Researcher: The target is a bacterial RidA family protein: MIEVAGTAPIGANVPGDVYAQTKRCLEIIAAALADAGGDVKHVTRTRIMLTDITQWREAARAHGEVFADVRPGCTFVEVSAFIDPEWLVEIEASAVID

The starting minibinder is: SRYPPGVKYYIELEIRTLPDGRKRYIVSVAILDEELYLPDVPGNFLAITPSLKKAIQFIKDVLDAIGYDPETAVFIEESGPVERYRVKAKKKN

Modelled complex:
């Protein structure tokens, strides 16, 4: 069991849109899974936190590019704000290896 | 299965009242027919928001994406202790 805690779209230039921020979060999560001996194919659940849930399709588009064949359970949650106001998205993931 | 036989998709709106009186709207979605599957719509997912308007829009977005007409959506109250509605719509022409 691998738990990746809330992952923000960290970097020098935070992208301005939900799709790009989601993609960056998922890249960070994939790297964390690899460091722990896992892979995105082991992900069973994702939680996508959004400051504006009406943007869920853009987050889902980036999510689907990684997970369309894995089909983890997914939860979208509208939150009021993140620590950095530039962040539109944070993602948690749970994975199971064997 | 927890779903009725022959159902192609299942959408439910649940309204929860928190202890302080604030509300949360929980939309549950299951895509049950592989013909409706889209890579950019998860097959089994929830959406949670404090806004009824946004929850309704989320439901409409899902219906539209899977080929159902959001303007025909009906909300059917389910019996039980929790306020919840099954959502059904007509397929697009």
């Amino acid at each position: 069991m691998i738990e990746v805690a809330g992952t923000a779209p960290i970097g020098a230039n935070v992208p301005g849109d939900v799709y790009a921020q989601t993609k960056r979060c998922l890249e960070i999560i994939a790297a964390a899974l690899a460091d722990a001996g896992g892979d995105v194919k082991h992900v069973t659940r994702t939680r996508i936190m959004l400051t504006d849930i009406t943007q869920w399709r853009e987050a889902a588009r980036a999510h689907g590019e990684v997970f369309a064949d894995v089909r983890p359970g997914c939860t979208f949650v509208e939150v009021s704000a993140f620590i950095d106001p530039e962040w539109l998205v944070e993602i948690e993931a749970s994975a199971v290896i064997d | 299965s927890r779903y009725p036989p022959g159902v192609k998709y299942y959408i439910e709106l649940e309204i929860r009242t928190l202890p302080d009186g604030r509300k949360r709207y929980i939309v549950s979605v299951a895509i049950l027919d592989e013909e409706l599957y889209l890579p950019d719509v998860p097959g089994n997912f929830l959406a949670i928001t404090p806004s009824l308007k946004k929850a309704i829009q989320f439901i409409k977005d899902v219906l539209d994406a899977i080929g159902y007409d959001p303007e025909t959506a009906v909300f059917i109250e389910e019996s039980g202790p929790v306020e919840r509605y099954r959502v059904k719509a007509k397929k697009k022409n």

Modeller: All structures and outcomes here are computed, and none has been confirmed by experiment.

Researcher: What does Y37I/D61P do?

Modeller: It scores far below the starting design. The binder's loop residue Y37 hydrogen-bonds to the backbone of target A68 and rests on R71, which isoleucine only grazes. In the binder's first helix, proline gives up D61's hydrogen bond to target W56 and may distort the helix. Either mutation could be responsible.

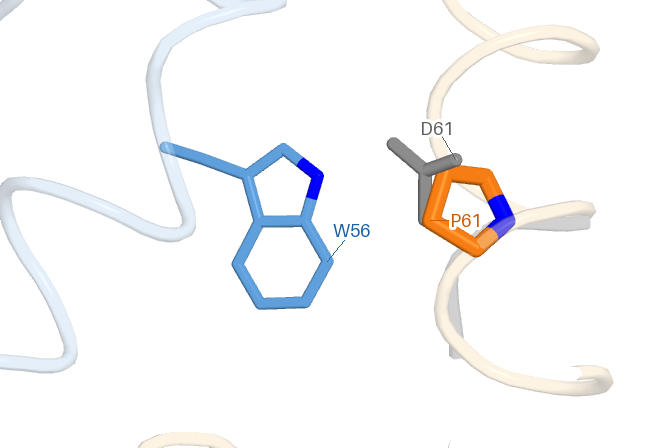
D61P near target W56, with the old side chain gray, the new one orange and target residues blue. In every panel, a dashed line is a polar contact in that particular model; the text follows the consensus of the predictions, so the two can differ.

Researcher: And N44G/L46F, in the binder's third strand?

Modeller: Predicted binding is essentially unchanged. This strand pairs with a target strand through backbone hydrogen bonds. Glycine loses the one to target C74, while F46 keeps leucine's bonds to C74 and F76 and its contact with T75. The starting design remains the current lead.

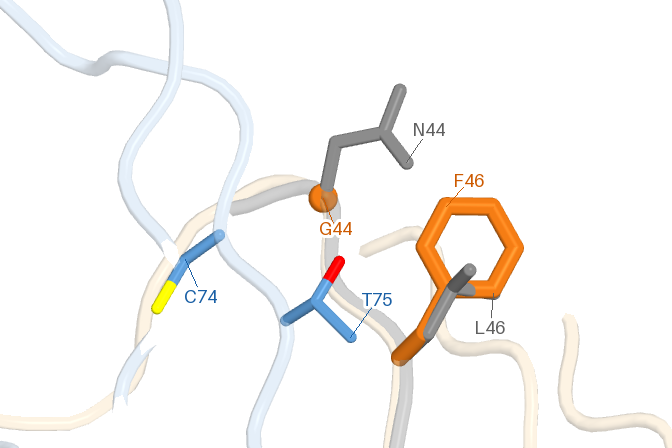
N44G/L46F beside target C74 and T75.

Researcher: How about L46V/D61F?

Modeller: The calculation strongly disfavors it. Valine preserves the strand contacts, and phenylalanine still lies against target W56 but cannot accept its hydrogen bond. That loss may matter, though the two mutations aren't separated.

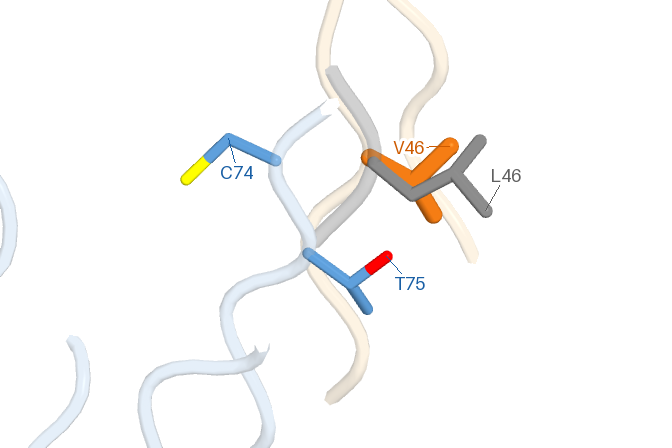
L46V beside target C74 and T75.

Researcher: What about D40Y, in a binder loop?

Modeller: This mutant comes out far behind in the prediction. D40 forms a salt bridge with target R57 and touches target R61. A bulky, neutral tyrosine probably suits this positive patch poorly, but its placement is too uncertain to describe new contacts.

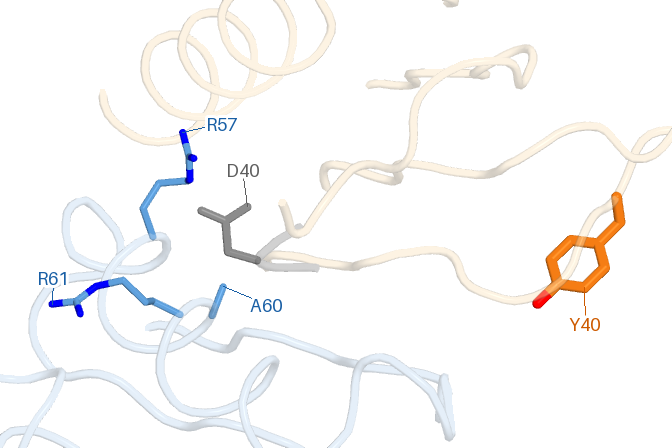
D40Y overlaid on the earlier design's pose, with target R57, A60 and R61.

Researcher: What happens with V62L in the helix?

Modeller: It scores level with the current lead. Leucine contacts target W56 as valine does. Binder F45 loses touch with that tryptophan and D61 loses its hydrogen bond to it, so that bond alone doesn't seem decisive.

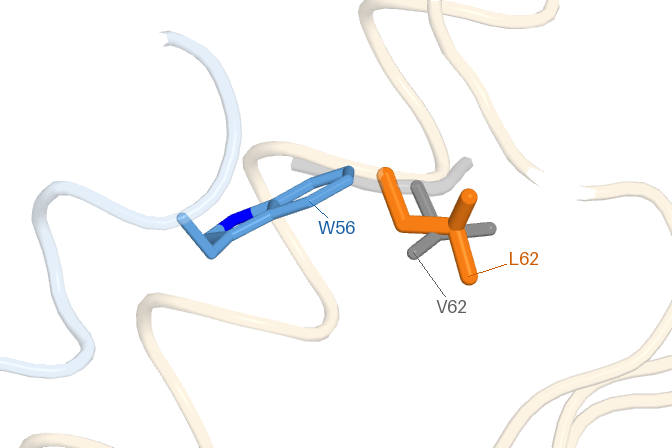
V62L next to target W56.

Researcher: And D61T/A65F, along the same helix?

Modeller: Predicted binding is reduced. Threonine touches target W56 and R57 without the hydrogen bond, and phenylalanine leans on R57, which alanine hardly reaches. Salt bridges from binder D40 to target R57 and binder K54 to target D52 disappear. The added bulk may disturb the arginine's pairing.

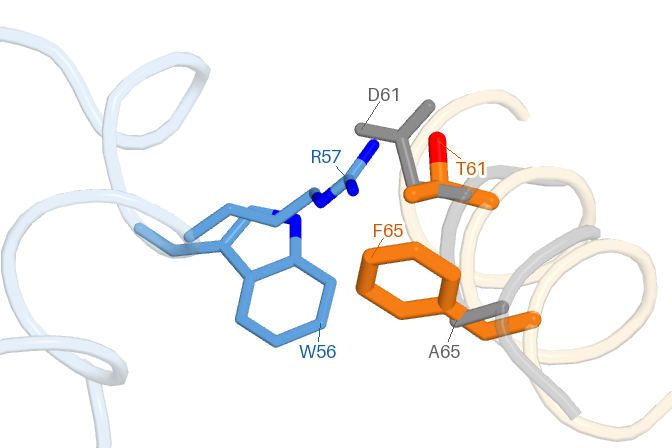
D61T/A65F with target W56 and R57.

Researcher: What does L46Q do by itself?

Modeller: The calculation favors it, and it becomes the current lead. Glutamine keeps the backbone bonds to target C74 and F76 and the contact with T75. A polar side chain may suit that threonine's surroundings, but the contacts don't explain the gain. Binder K54 even loses its salt bridge to target D52.

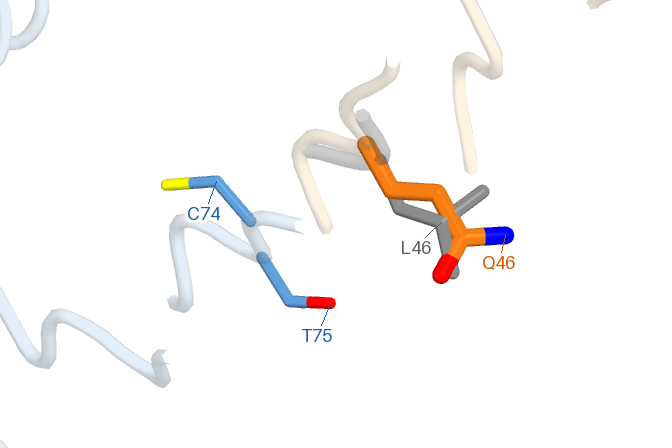
L46Q beside target C74 and T75.

Researcher: On that background, how does I48H/D61K fare?

Modeller: It scores below the current lead. In the binder's strand, histidine retains isoleucine's contacts with target T75 and V77 and its backbone bonds to F76 and E78. Lysine touches target W56 without hydrogen-bonding, and brings positive charge near target R57. Repulsion is plausible, but histidine could also contribute.

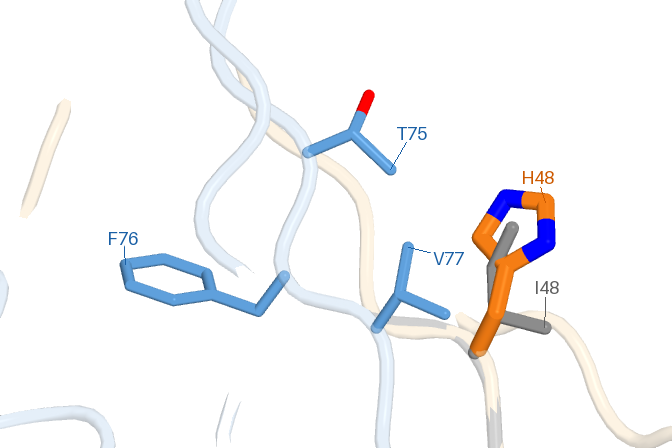
I48H with target T75, F76 and V77.

Researcher: What about K54F, in the helix?

Modeller: Predicted binding is greatly reduced. Binder K54 lies along target I53 and T54 and forms a salt bridge with E78. Phenylalanine keeps the first two contacts but cannot pair with the carboxylate, a likely cost. Binder I48 and T49 also lose contact with target V77 and I53, respectively.

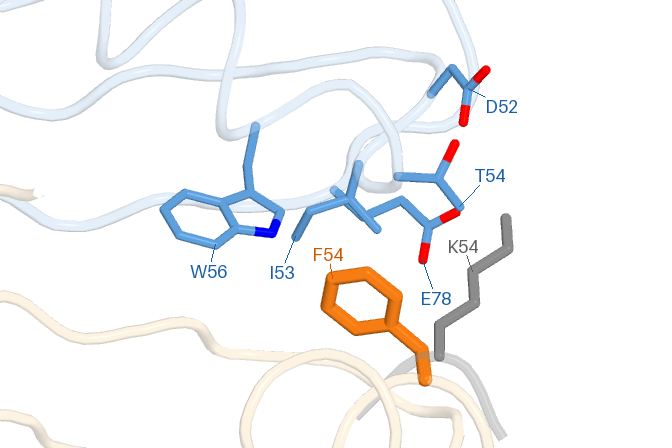
K54F among target D52, I53, T54, W56 and E78.

Researcher: And F45M/Q57R?

Modeller: This mutant comes out ahead in the prediction and takes over as the current lead. In the strand, methionine contacts the same target W56, C74 and F76 as phenylalanine, perhaps fitting more flexibly. In the helix, arginine reaches target T54, whereas glutamine has no consistent partner. Neither mutation can take the credit alone.

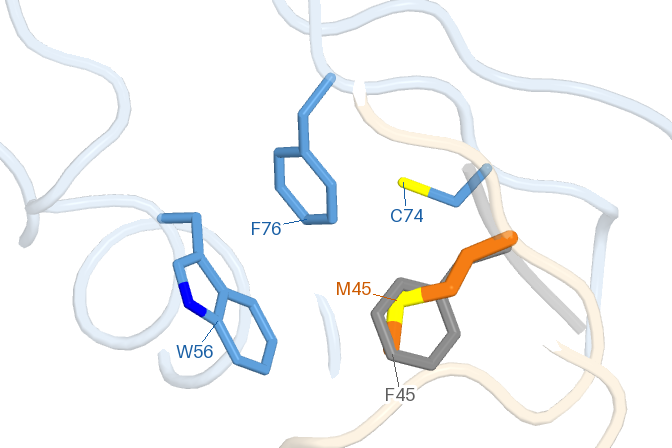
F45M against target W56, C74 and F76.

Researcher: From there, what does R57K/F58L do?

Modeller: The calculation finds little difference, so the current lead stays. Lysine lets go of target T54, and leucine keeps the helix's contact with target W56 but not F76. Gains elsewhere may compensate, including a salt bridge from binder E34 to target R71 and binder Y37's hydrogen bond to target A68.

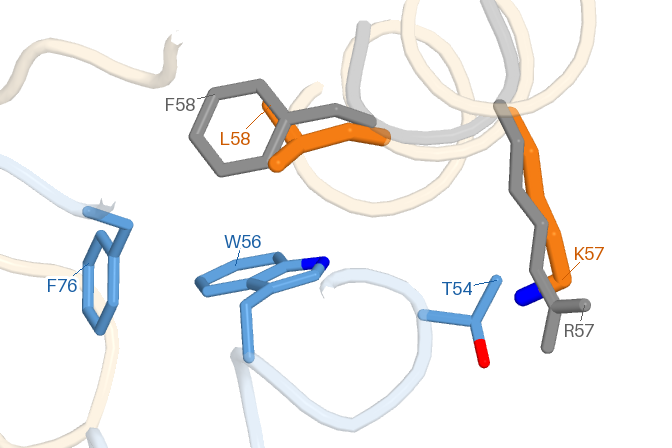
R57K/F58L with target T54, W56 and F76.

Researcher: How does N44L/K54Q compare?

Modeller: It is disfavored by the calculation. Leucine retains the backbone bond to target C74. Glutamine still touches target I53, but leaves T54 and replaces the E78 salt bridge with a hydrogen bond. Together with K54F, this suggests the positive charge matters, although N44L may share the cost.

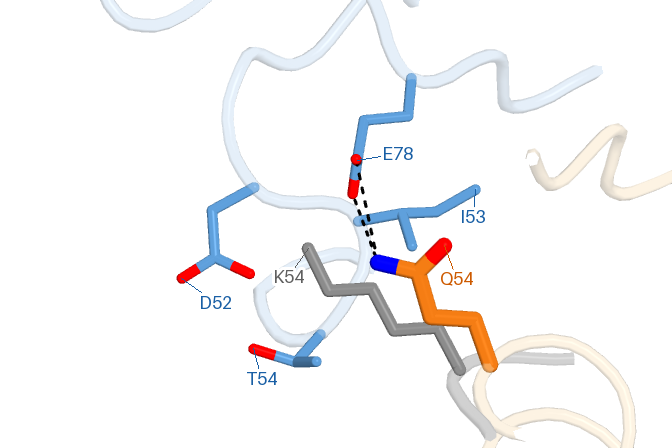
K54Q with target D52, I53, T54 and E78.

Researcher: And T49K, at the end of the third strand?

Modeller: It scores far below the current lead. Threonine touches target I53 and hydrogen-bonds to E78, while lysine keeps only the I53 contact. Binder I48 loses its backbone bond to E78, and both Q46 and I48 lose contact with target T75. The longer side chain seems to loosen the strand pairing.

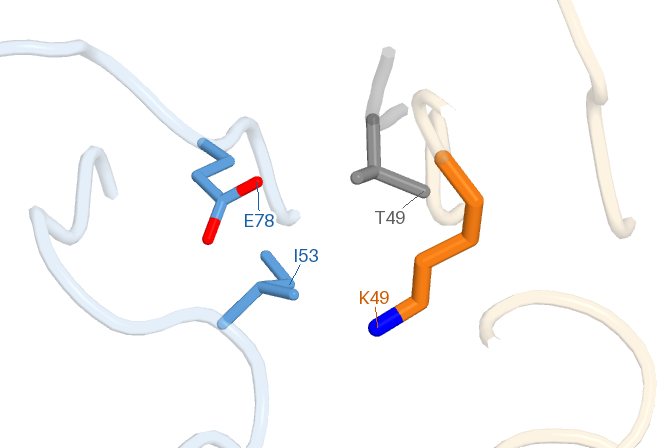
T49K near target I53 and E78.

Researcher: What happens with F58W?

Modeller: It comes out behind in the prediction. Tryptophan contacts target W56 and F76 just as phenylalanine does, while binder D40 packs less against target R57. The larger ring may fit awkwardly, though the contacts offer no clear explanation.

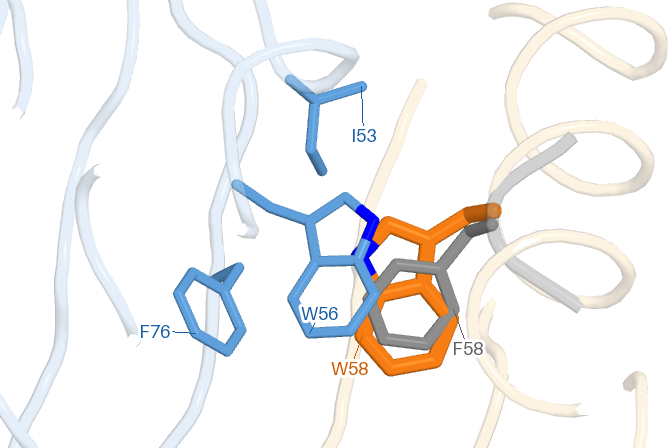
F58W with target I53, W56 and F76.

Researcher: What about P5A, in a loop near the binder's N-terminus?

Modeller: Predicted binding stays about the same. Neither residue makes lasting contact with the target, which probably explains the indifference.

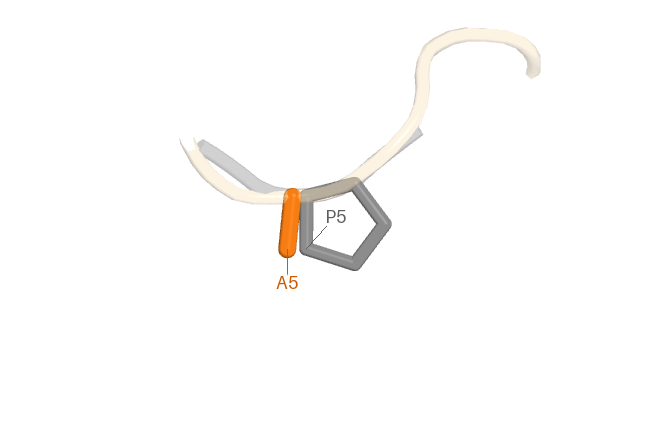
P5A, with no target residue close enough to show.

Researcher: And P50S?

Modeller: It scores on a par with the current lead. This binder loop proline rests on target E78, which serine only brushes, so that contact appears dispensable.

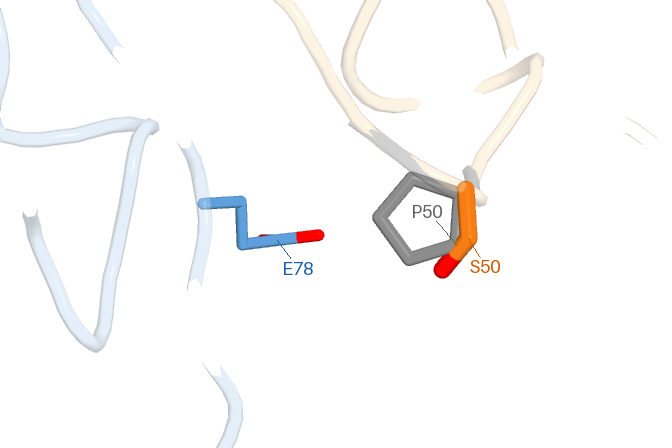
P50S near target E78.

Researcher: Which design is best overall?

Modeller: The one carrying F45M/L46Q/Q57R. It scores far above the starting design, with a confidently predicted interface. Its sequence is: SRYPPGVKYYIELEIRTLPDGRKRYIVSVAILDEELYLPDVPGNMQAITPSLKKAIRFIKDVLDAIGYDPETAVFIEESGPVERYRVKAKKKN

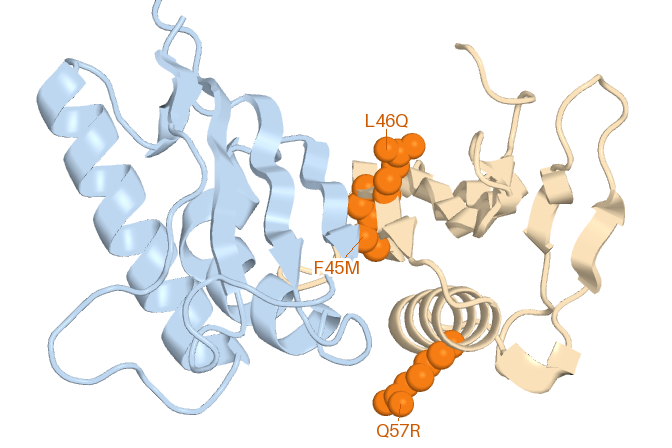
The final complex, with the target pale blue, the binder pale orange and side chains that differ from the start as orange spheres.

Researcher: So what does this target want from a binder?

Modeller: The predictions favor a strand that pairs with target C74, F76 and E78 through the backbones of binder residues 44, 46 and 48. Glutamine is preferred over leucine at 46. Binder M45, F58 and V62 supply hydrophobic cover for target W56, with the first two also reaching F76. Methionine at 45 and arginine at 57 are favored as a pair.

Around that core, the predictions favor matched polar partners: binder D40 for target R57, and binder K54 and the small hydroxyl-bearing T49 for target E78. Aspartate at 61 and tyrosine at 37 look worth keeping, although neither is changed in isolation. Binder positions 5 and 50 tolerate the small replacements tried, and 62 accepts leucine. The calculation argues against aromatics at 40 or 54, lysine at 49 and enlarging F58 to tryptophan.